# Mutations at the interface between a minibinder and an RNA 2',3'-cyclic phosphodiesterase

A histidine on a β-strand marks the target site, surrounded by basic and aromatic side chains. The target is an RNA 2',3'-cyclic phosphodiesterase from the Bacteroidota/Chlorobiota group, and the binder is a 70-residue helical protein. All structures and effects described here are model predictions, and none has been tested experimentally.

Target sequence: MKRLFVAVKLIPDDNFLKSYYFLKNNLQTNIIKWVNPGSMHLTLKFLGETPDEKIKEIKRILKEFAQDKKAFNVWFDKCGIFGSSYKPRVIWFGASKNEEIKTLGNQLLDTFHEHGYTRDSQNFVPHLTVGRIKKITDKKSFQATLDKLKNERLQEFNIDEIILYQSILKPGGPAYIELELYNLL

Starting binder: SRELRREADRVYDELQEDEGEFDPDSFDDVLARYPDGSPEEQARALLRAFGRRYIRRRPGLERLYRALMR

Structure prediction before any mutation:
Amino acid sequence: MKRLFVAVKLIPDDNFLKSYYFLKNNLQTNIIKWVNPGSMHLTLKFLGETPDEKIKEIKRILKEFAQDKKAFNVWFDKCGIFGSSYKPRVIWFGASKNEEIKTLGNQLLDTFHEHGYTRDSQNFVPHLTVGRIKKITDKKSFQATLDKLKNERLQEFNIDEIILYQSILKPGGPAYIELELYNLL
Amino acid sequence: SRELRREADRVYDELQEDEGEFDPDSFDDVLARYPDGSPEEQARALLRAFGRRYIRRRPGLERLYRALMR
Repeated sequence: MKRLFVAVKLIPDDNFLKSYYFLKNNLQTNIIKWVNPGSMHLTLKFLGETPDEKIKEIKRILKEFAQDKKAFNVWFDKCGIFGSSYKPRVIWFGASKNEEIKTLGNQLLDTFHEHGYTRDSQNFVPHLTVGRIKKITDKKSFQATLDKLKNERLQEFNIDEIILYQSILKPGGPAYIELELYNLL
Repeated sequence: SRELRREADRVYDELQEDEGEFDPDSFDDVLARYPDGSPEEQARALLRAFGRRYIRRRPGLERLYRALMR
């Protein structure tokens, strides 16, 4: 059994990291598990615990899928939360113009569904998780800090590959192994 | 309801601390489906996705879990 997911790798530039460290430094009184910049990605499909004998099939599906998909650019310009205002849970970065990444993700989910894999949701919501919240000590200060990034253009990413990842759970968070990379056109 | 939300919070917090077979990305994905949803919708989604693993750690809660998931 291997824990697998399919994602696009996101490599932060200096301007992106300026906003990331602005959040980390100004929210340090809260208890937040921040995502390591070297591990940042946008998940397209979580496969979960997968029998080793299925990995060959998964690789064939991904190779066939990627061969007719075009690379594109996407500008990350949003900072938001998942959860509720009562209990915020996740801090994420994203794109207001996300049609191409939404289409890629939905097509991937549909392709796997056609091969008998479960599709958990009708909606794919593209996002880059940057922090997972354990405790907020001051909600007004927390919200004020997020609001300061409201209109920031973070980084333009060139999406020209998708990656099959293995996730290995370790103390301090998961480690990710790139099992195979698939180039887009 | 308050009880549904509270139980979903307990499930999320306990499983998030578990170094077992839960990938943090799968929690984020469940929450992402309801970015503008009610706290109750988010709680039901979390319990539907992860509540059975939580019940294994707390025997005797199956009846409550079924009632919350109706």

That histidine, the target's H41, hydrogen bonds to D25 in binder helix 2. Binder helix 1 lies against the target's K87 and R89, and the loop between these helices passes its R3 and P171. Each candidate carries mutations in the binder and is compared with the working design, the best one so far.

## Helix 2 and the preceding loop

The first candidate combines E21L, F22E and D28K and is expected to hurt binding. In the starting design, binder D28 forms a salt bridge with the target's R132 and a hydrogen bond with its T129. In the loop, the backbone of E21 hydrogen bonds to the target's R3, while F22 only grazes the surface. The candidate cannot be placed reliably. Repulsion between the new lysine and R132 is a plausible cause, although the loop mutations may contribute.

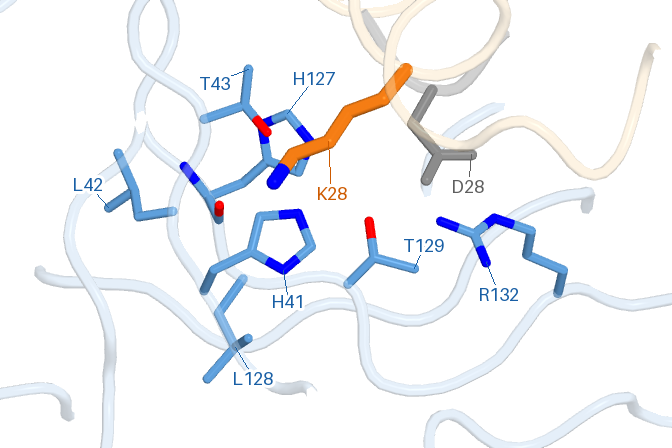
D28K, laid onto the earlier pose near the target's H41, T129 and R132, with the old side chain gray, the new one orange and target residues blue. Throughout, dashed lines are the polar contacts of just the one model drawn; the text counts only contacts that most of the models share.

F22A with R33Q is also expected to hurt. Binder R33 pairs with the target's D120, and neutral glutamine cannot keep that salt bridge. Alanine removes a ring that lightly brushes the target's R3 and L169. No dependable pose emerges, and the two effects cannot be separated.

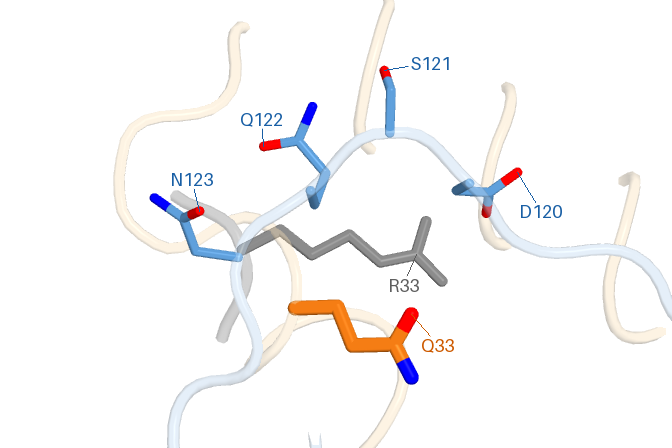
R33Q beside the target's D120, S121 and N123.

The single mutation A32Y is expected to hurt. The binder's alanine sits against the target's F82 and V125, and with tyrosine the binding mode becomes uncertain. The likely explanation is that this spot has room for a methyl group but not for an aromatic ring.

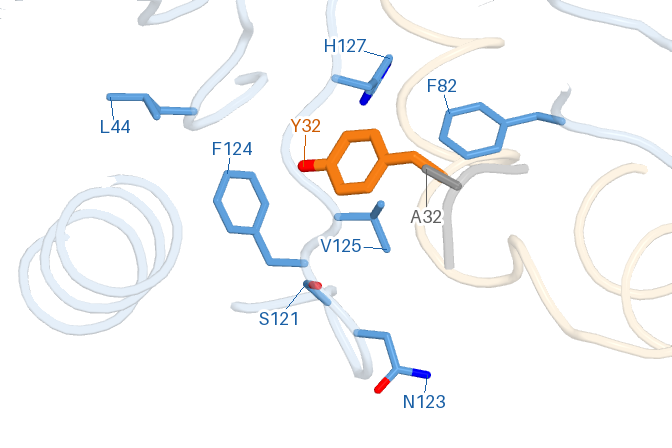
A32Y among the target's F82, F124, V125 and H127.

Together, E3R and S26A are expected to help, and both enter the working design. Position 3, in helix 1, has no lasting target contact before or after. Position 26 rests on the target's F46 in both cases, and losing the hydroxyl may suit that nonpolar ring, though neither mutation is tested alone. Binder D25 gains packing on the target's F5 and F46, and Q16 gains a hydrogen bond to its R89, while D28 leaves its V90.

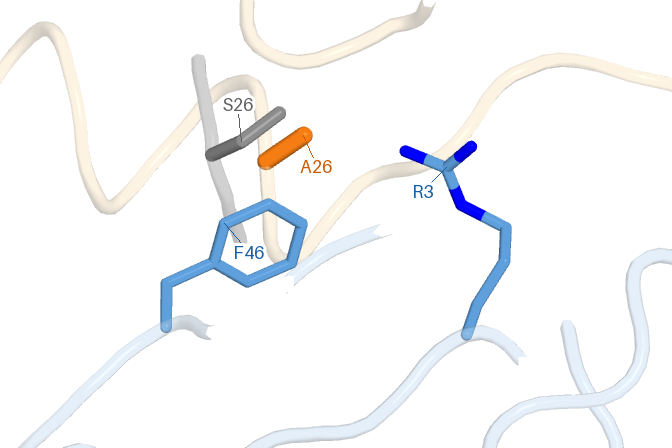
S26A next to the target's R3 and F46.

## Helix 1 and the connecting loop

A candidate with D9S, E19Q and G20N is expected to hurt considerably. In helix 1, serine reduces the salt bridge between binder D9 and the target's R89 to a hydrogen bond. The loop shifts, with Q19 grazing the target's R3 and L169 and the backbone of N20 hydrogen bonding to R3. Binder D23 loses its own salt bridge to that arginine. Removing two acids from a basic surface probably contributes, as may replacing a flexible glycine.

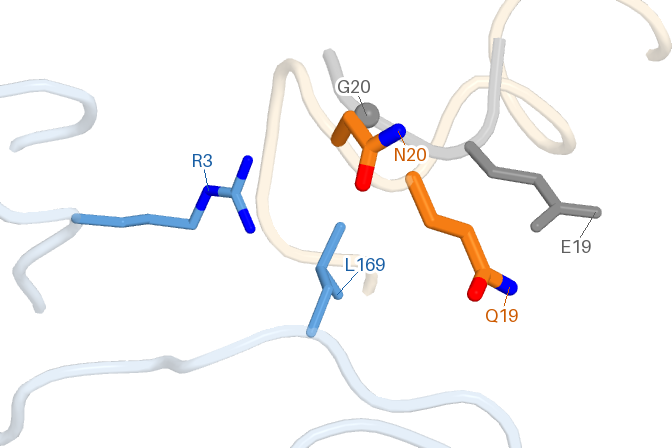
E19Q and G20N near the target's R3 and L169, with the old binder laid onto the new pose.

Pairing E19P with F22M is expected to hurt. Proline gives up the faint contacts of E19 around the target's K134 and P171, while methionine, like the phenylalanine it replaces, only skims its L169. Binder D25 gains a salt bridge to the target's R132 but loses packing on its F5. Proline may constrain the loop unfavorably, but these small contact changes do not establish a cause.

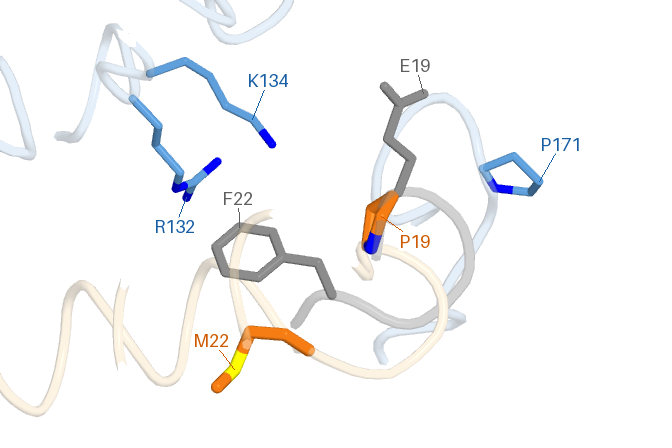
E19P and F22M with the target's R132, K134 and P171.

On its own, E7F is expected to help, and it is carried forward. Neither side chain at this helix 1 position stays in touch with the target. The only interface changes are losses, of binder Q16 on the target's R89 and binder F27 on its V90, so the contacts do not explain the gain.

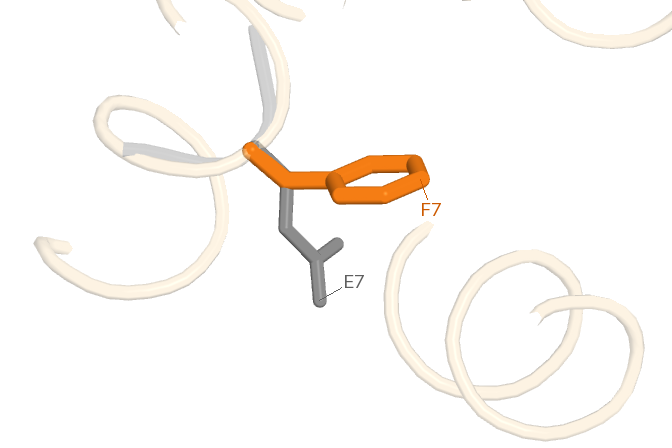
E7F, with no target residue close enough to be drawn.

F22Q and P24D together are expected to hurt badly. Binder P24, at the start of helix 2, lies against the target's R132 and P174. Aspartate forms a salt bridge with R132 but loses P174, and Q22 settles against the target's R3 and L169, which binder D23 no longer packs against. Binder Q16 also loses a hydrogen bond to the backbone of the target's I133. Proline's shape and rigidity may be worth more here than an added charge pair, although F22Q could share the responsibility.

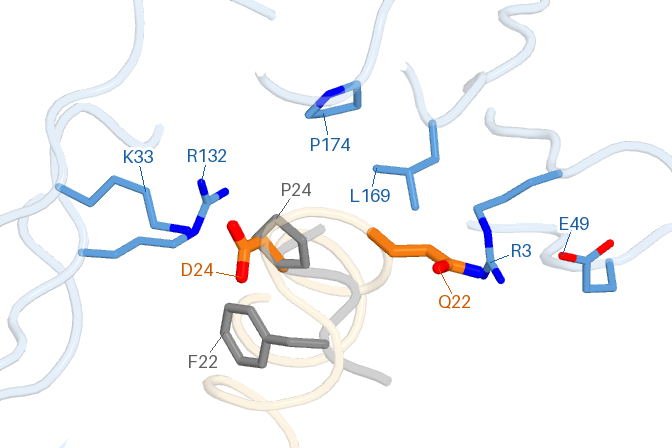
P24D and F22Q near the target's R3, R132, L169 and P174.

The next candidate, D13E with E19D, is expected to hurt. Both mutations preserve charge and alter reach. Binder D13 bridges the target's K87 and R89, whereas the longer glutamate keeps only K87, and D19 still lies on the target's P171. Binder Y12 leaves R89 and takes over the hydrogen bond from Q16 to the target's I133 backbone. This suggests that side-chain length matters as well as charge.

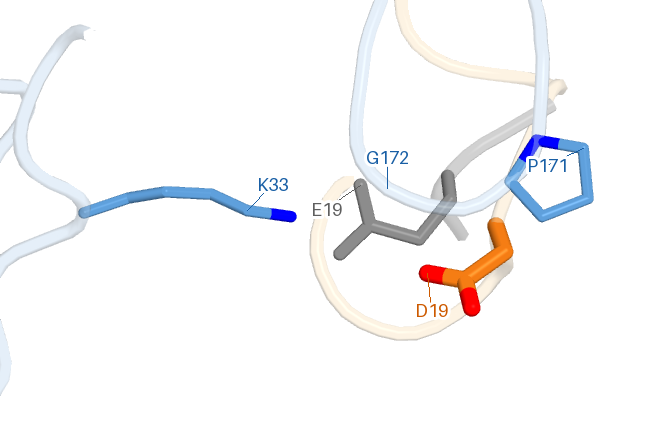
E19D near the target's K33, P171 and G172, with the old binder laid onto the new pose.

Combining L15E, E21K and D36E is expected to help, and all three join the working design. Position 15 in helix 1 and position 36 after helix 2 stay clear of the target, and K21 only brushes its L169. In helix 3, binder Q42 gains packing and a hydrogen bond at the backbone of the target's G83. The benefit may come from a small adjustment of the pose and cannot be assigned to one mutation.

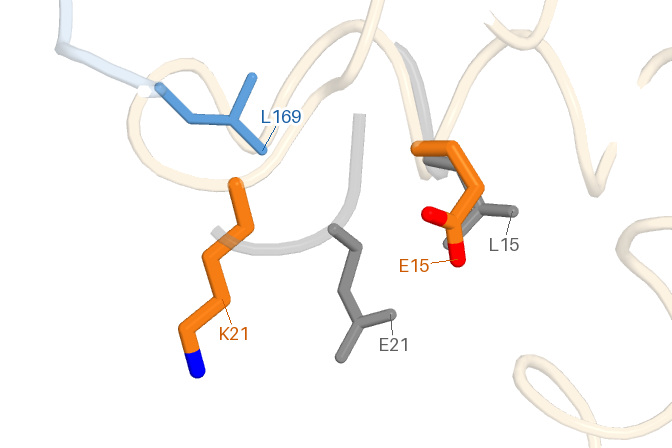
E21K and L15E, with the target's L169.

## The loop and the far end of helix 2

E19Y with R33K is expected to hurt substantially. In the current working design, binder E19 forms a salt bridge with the target's K134 and rests on its P171. Tyrosine keeps only the proline contact. Lysine at binder position 33 retains the salt bridge to the target's D120 and the packing on its S121, while binder D13 loses its bridge to the target's R89. Position 19 shows the larger local change, but R33K may also have a cost.

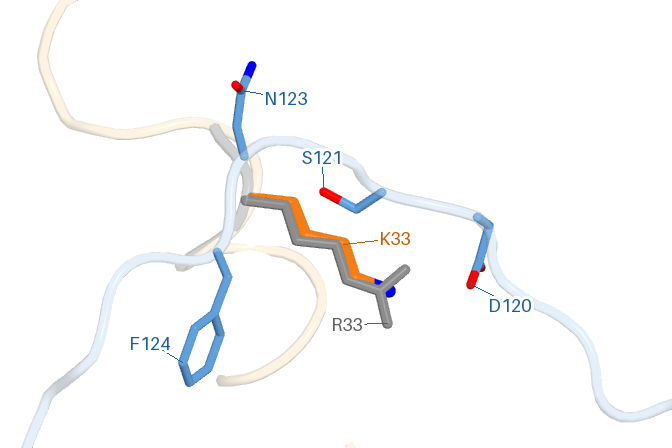
R33K beside the target's D120, S121 and F124.

E19F alone is expected to hurt severely. Phenylalanine still contacts the target's P171 but cannot pair with its K134, and binder Q42 loses its hydrogen bond to the target's G83. With this position isolated, the inference is that a ring against the proline does not replace a suitably placed carboxylate.

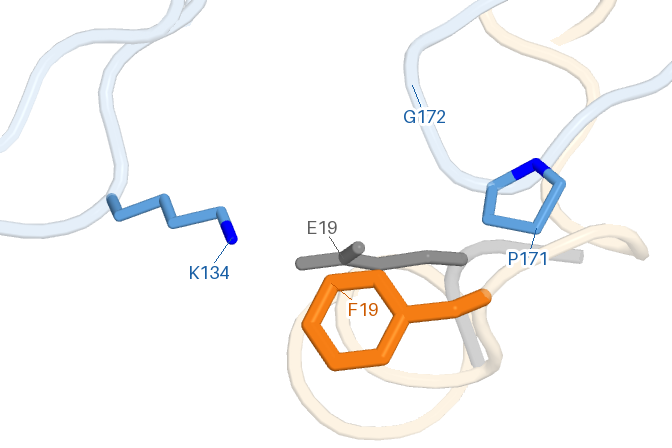
E19F near the target's K134, P171 and G172.

A single change, D23N, is expected to hurt greatly. Binder D23 forms a salt bridge with the target's R3 and lies against its L169. Asparagine is similar in size but neutral, and merely packs against R3 and the target's F46. Binder Q16 loses its hydrogen bond to the target's I133, and a new salt bridge from binder D25 to the target's R132 does not compensate. The negative charge at position 23 appears to anchor the loop.

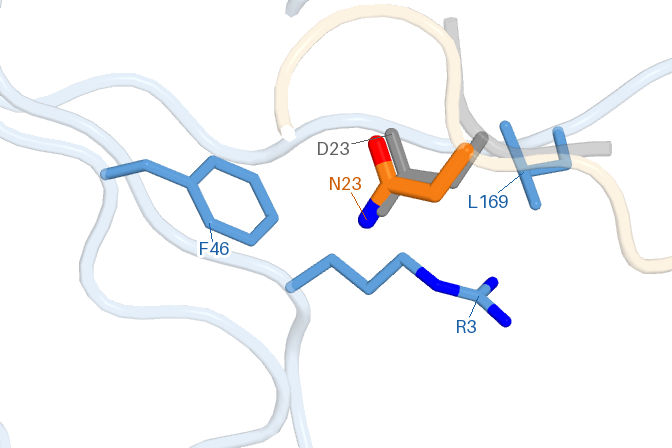
D23N with the target's R3, F46 and L169.

## Across helices 1 and 2

The combination of D9R, D23F and R33Y is expected to hurt heavily. These binder positions form salt bridges with the target's R89, R3 and D120, respectively. None of the replacements can keep its pairing, and arginine at position 9 would face a like charge. The candidate has no trustworthy pose, consistent with lost charge complementarity across the site.

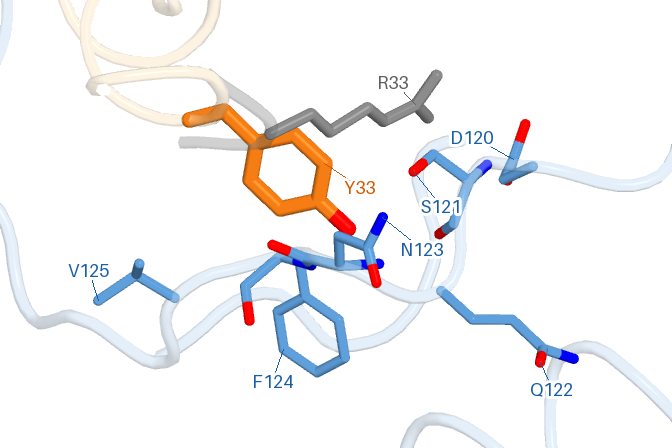
R33Y, laid onto the earlier pose near the target's D120, S121 and F124.

D13Q with E19W is likewise expected to hurt a great deal. Glutamine abandons the salt bridges to the target's K87 and R89 and hydrogen bonds to the backbone of its K134. Tryptophan lies against the target's K33 and P171 but, like the other aromatic replacements, forfeits the salt bridge to K134. The new contacts apparently fall short of the charge pairs they replace.

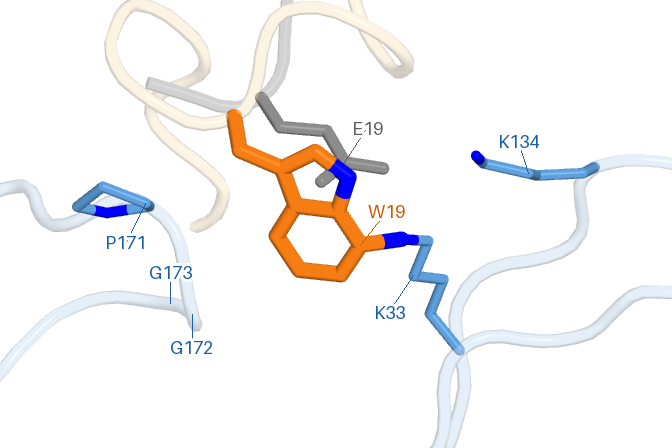
E19W near the target's K33, K134 and P171.

A candidate carrying F7E, A26S and Y34H is expected to hurt markedly. It reverses two accepted mutations and returns a hydroxyl to the contact with the target's F46. Binder F7 and Y34 make no persistent target contact, yet no reliable pose remains. The aromatic residues may support the binder's own fold, but the three effects are not resolved.

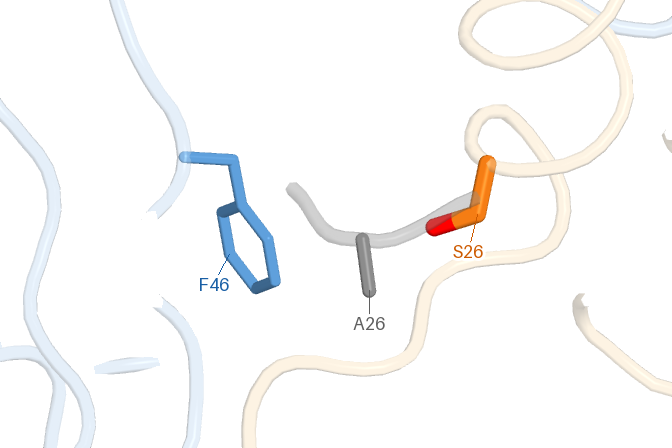
A26S, laid onto the earlier pose beside the target's F46.

## The complete interface

The best design carries E3R, E7F, L15E, E21K, S26A and D36E. It is predicted to bind far better than the starting design, and its interface is modelled with confidence.

Final binder: SRRLRRFADRVYDEEQEDEGKFDPDAFDDVLARYPEGSPEEQARALLRAFGRRYIRRRPGLERLYRALMR

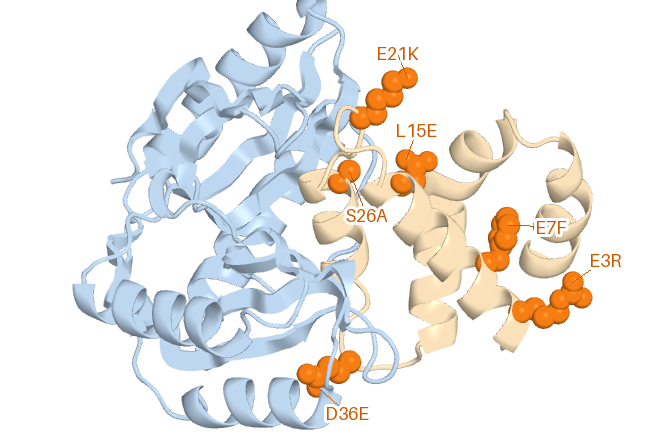
The final complex, with the target pale blue, the binder pale orange and side chains that differ from the start shown as orange spheres.

The predictions favor binder acids placed against the target's basic residues: D9 against R89, D13 against K87 and R89, E19 against K134, D23 against R3, and D28 against R132. Single mutations support E19 and D23 directly, while evidence for the others comes from combinations. Binder R33 supplies the opposite charge at the target's D120. Hydrogen bonds complete the polar network, from binder D25 to the target's H41 and Y176, and from binder Q16 and Q42 to its backbone.

Helix 2 is best served by compact side chains at its closest contacts, with P24 on the target's P174, A26 on its F46, and A32 on its F82. Binder L31 adds packing on F82. Most accepted mutations lie outside steady contact with the target, so such positions remain worth varying. The predictions argue against a bulky residue at binder position 32, aromatic replacements at 19, and neutralizing or reversing the charges that pair with the target.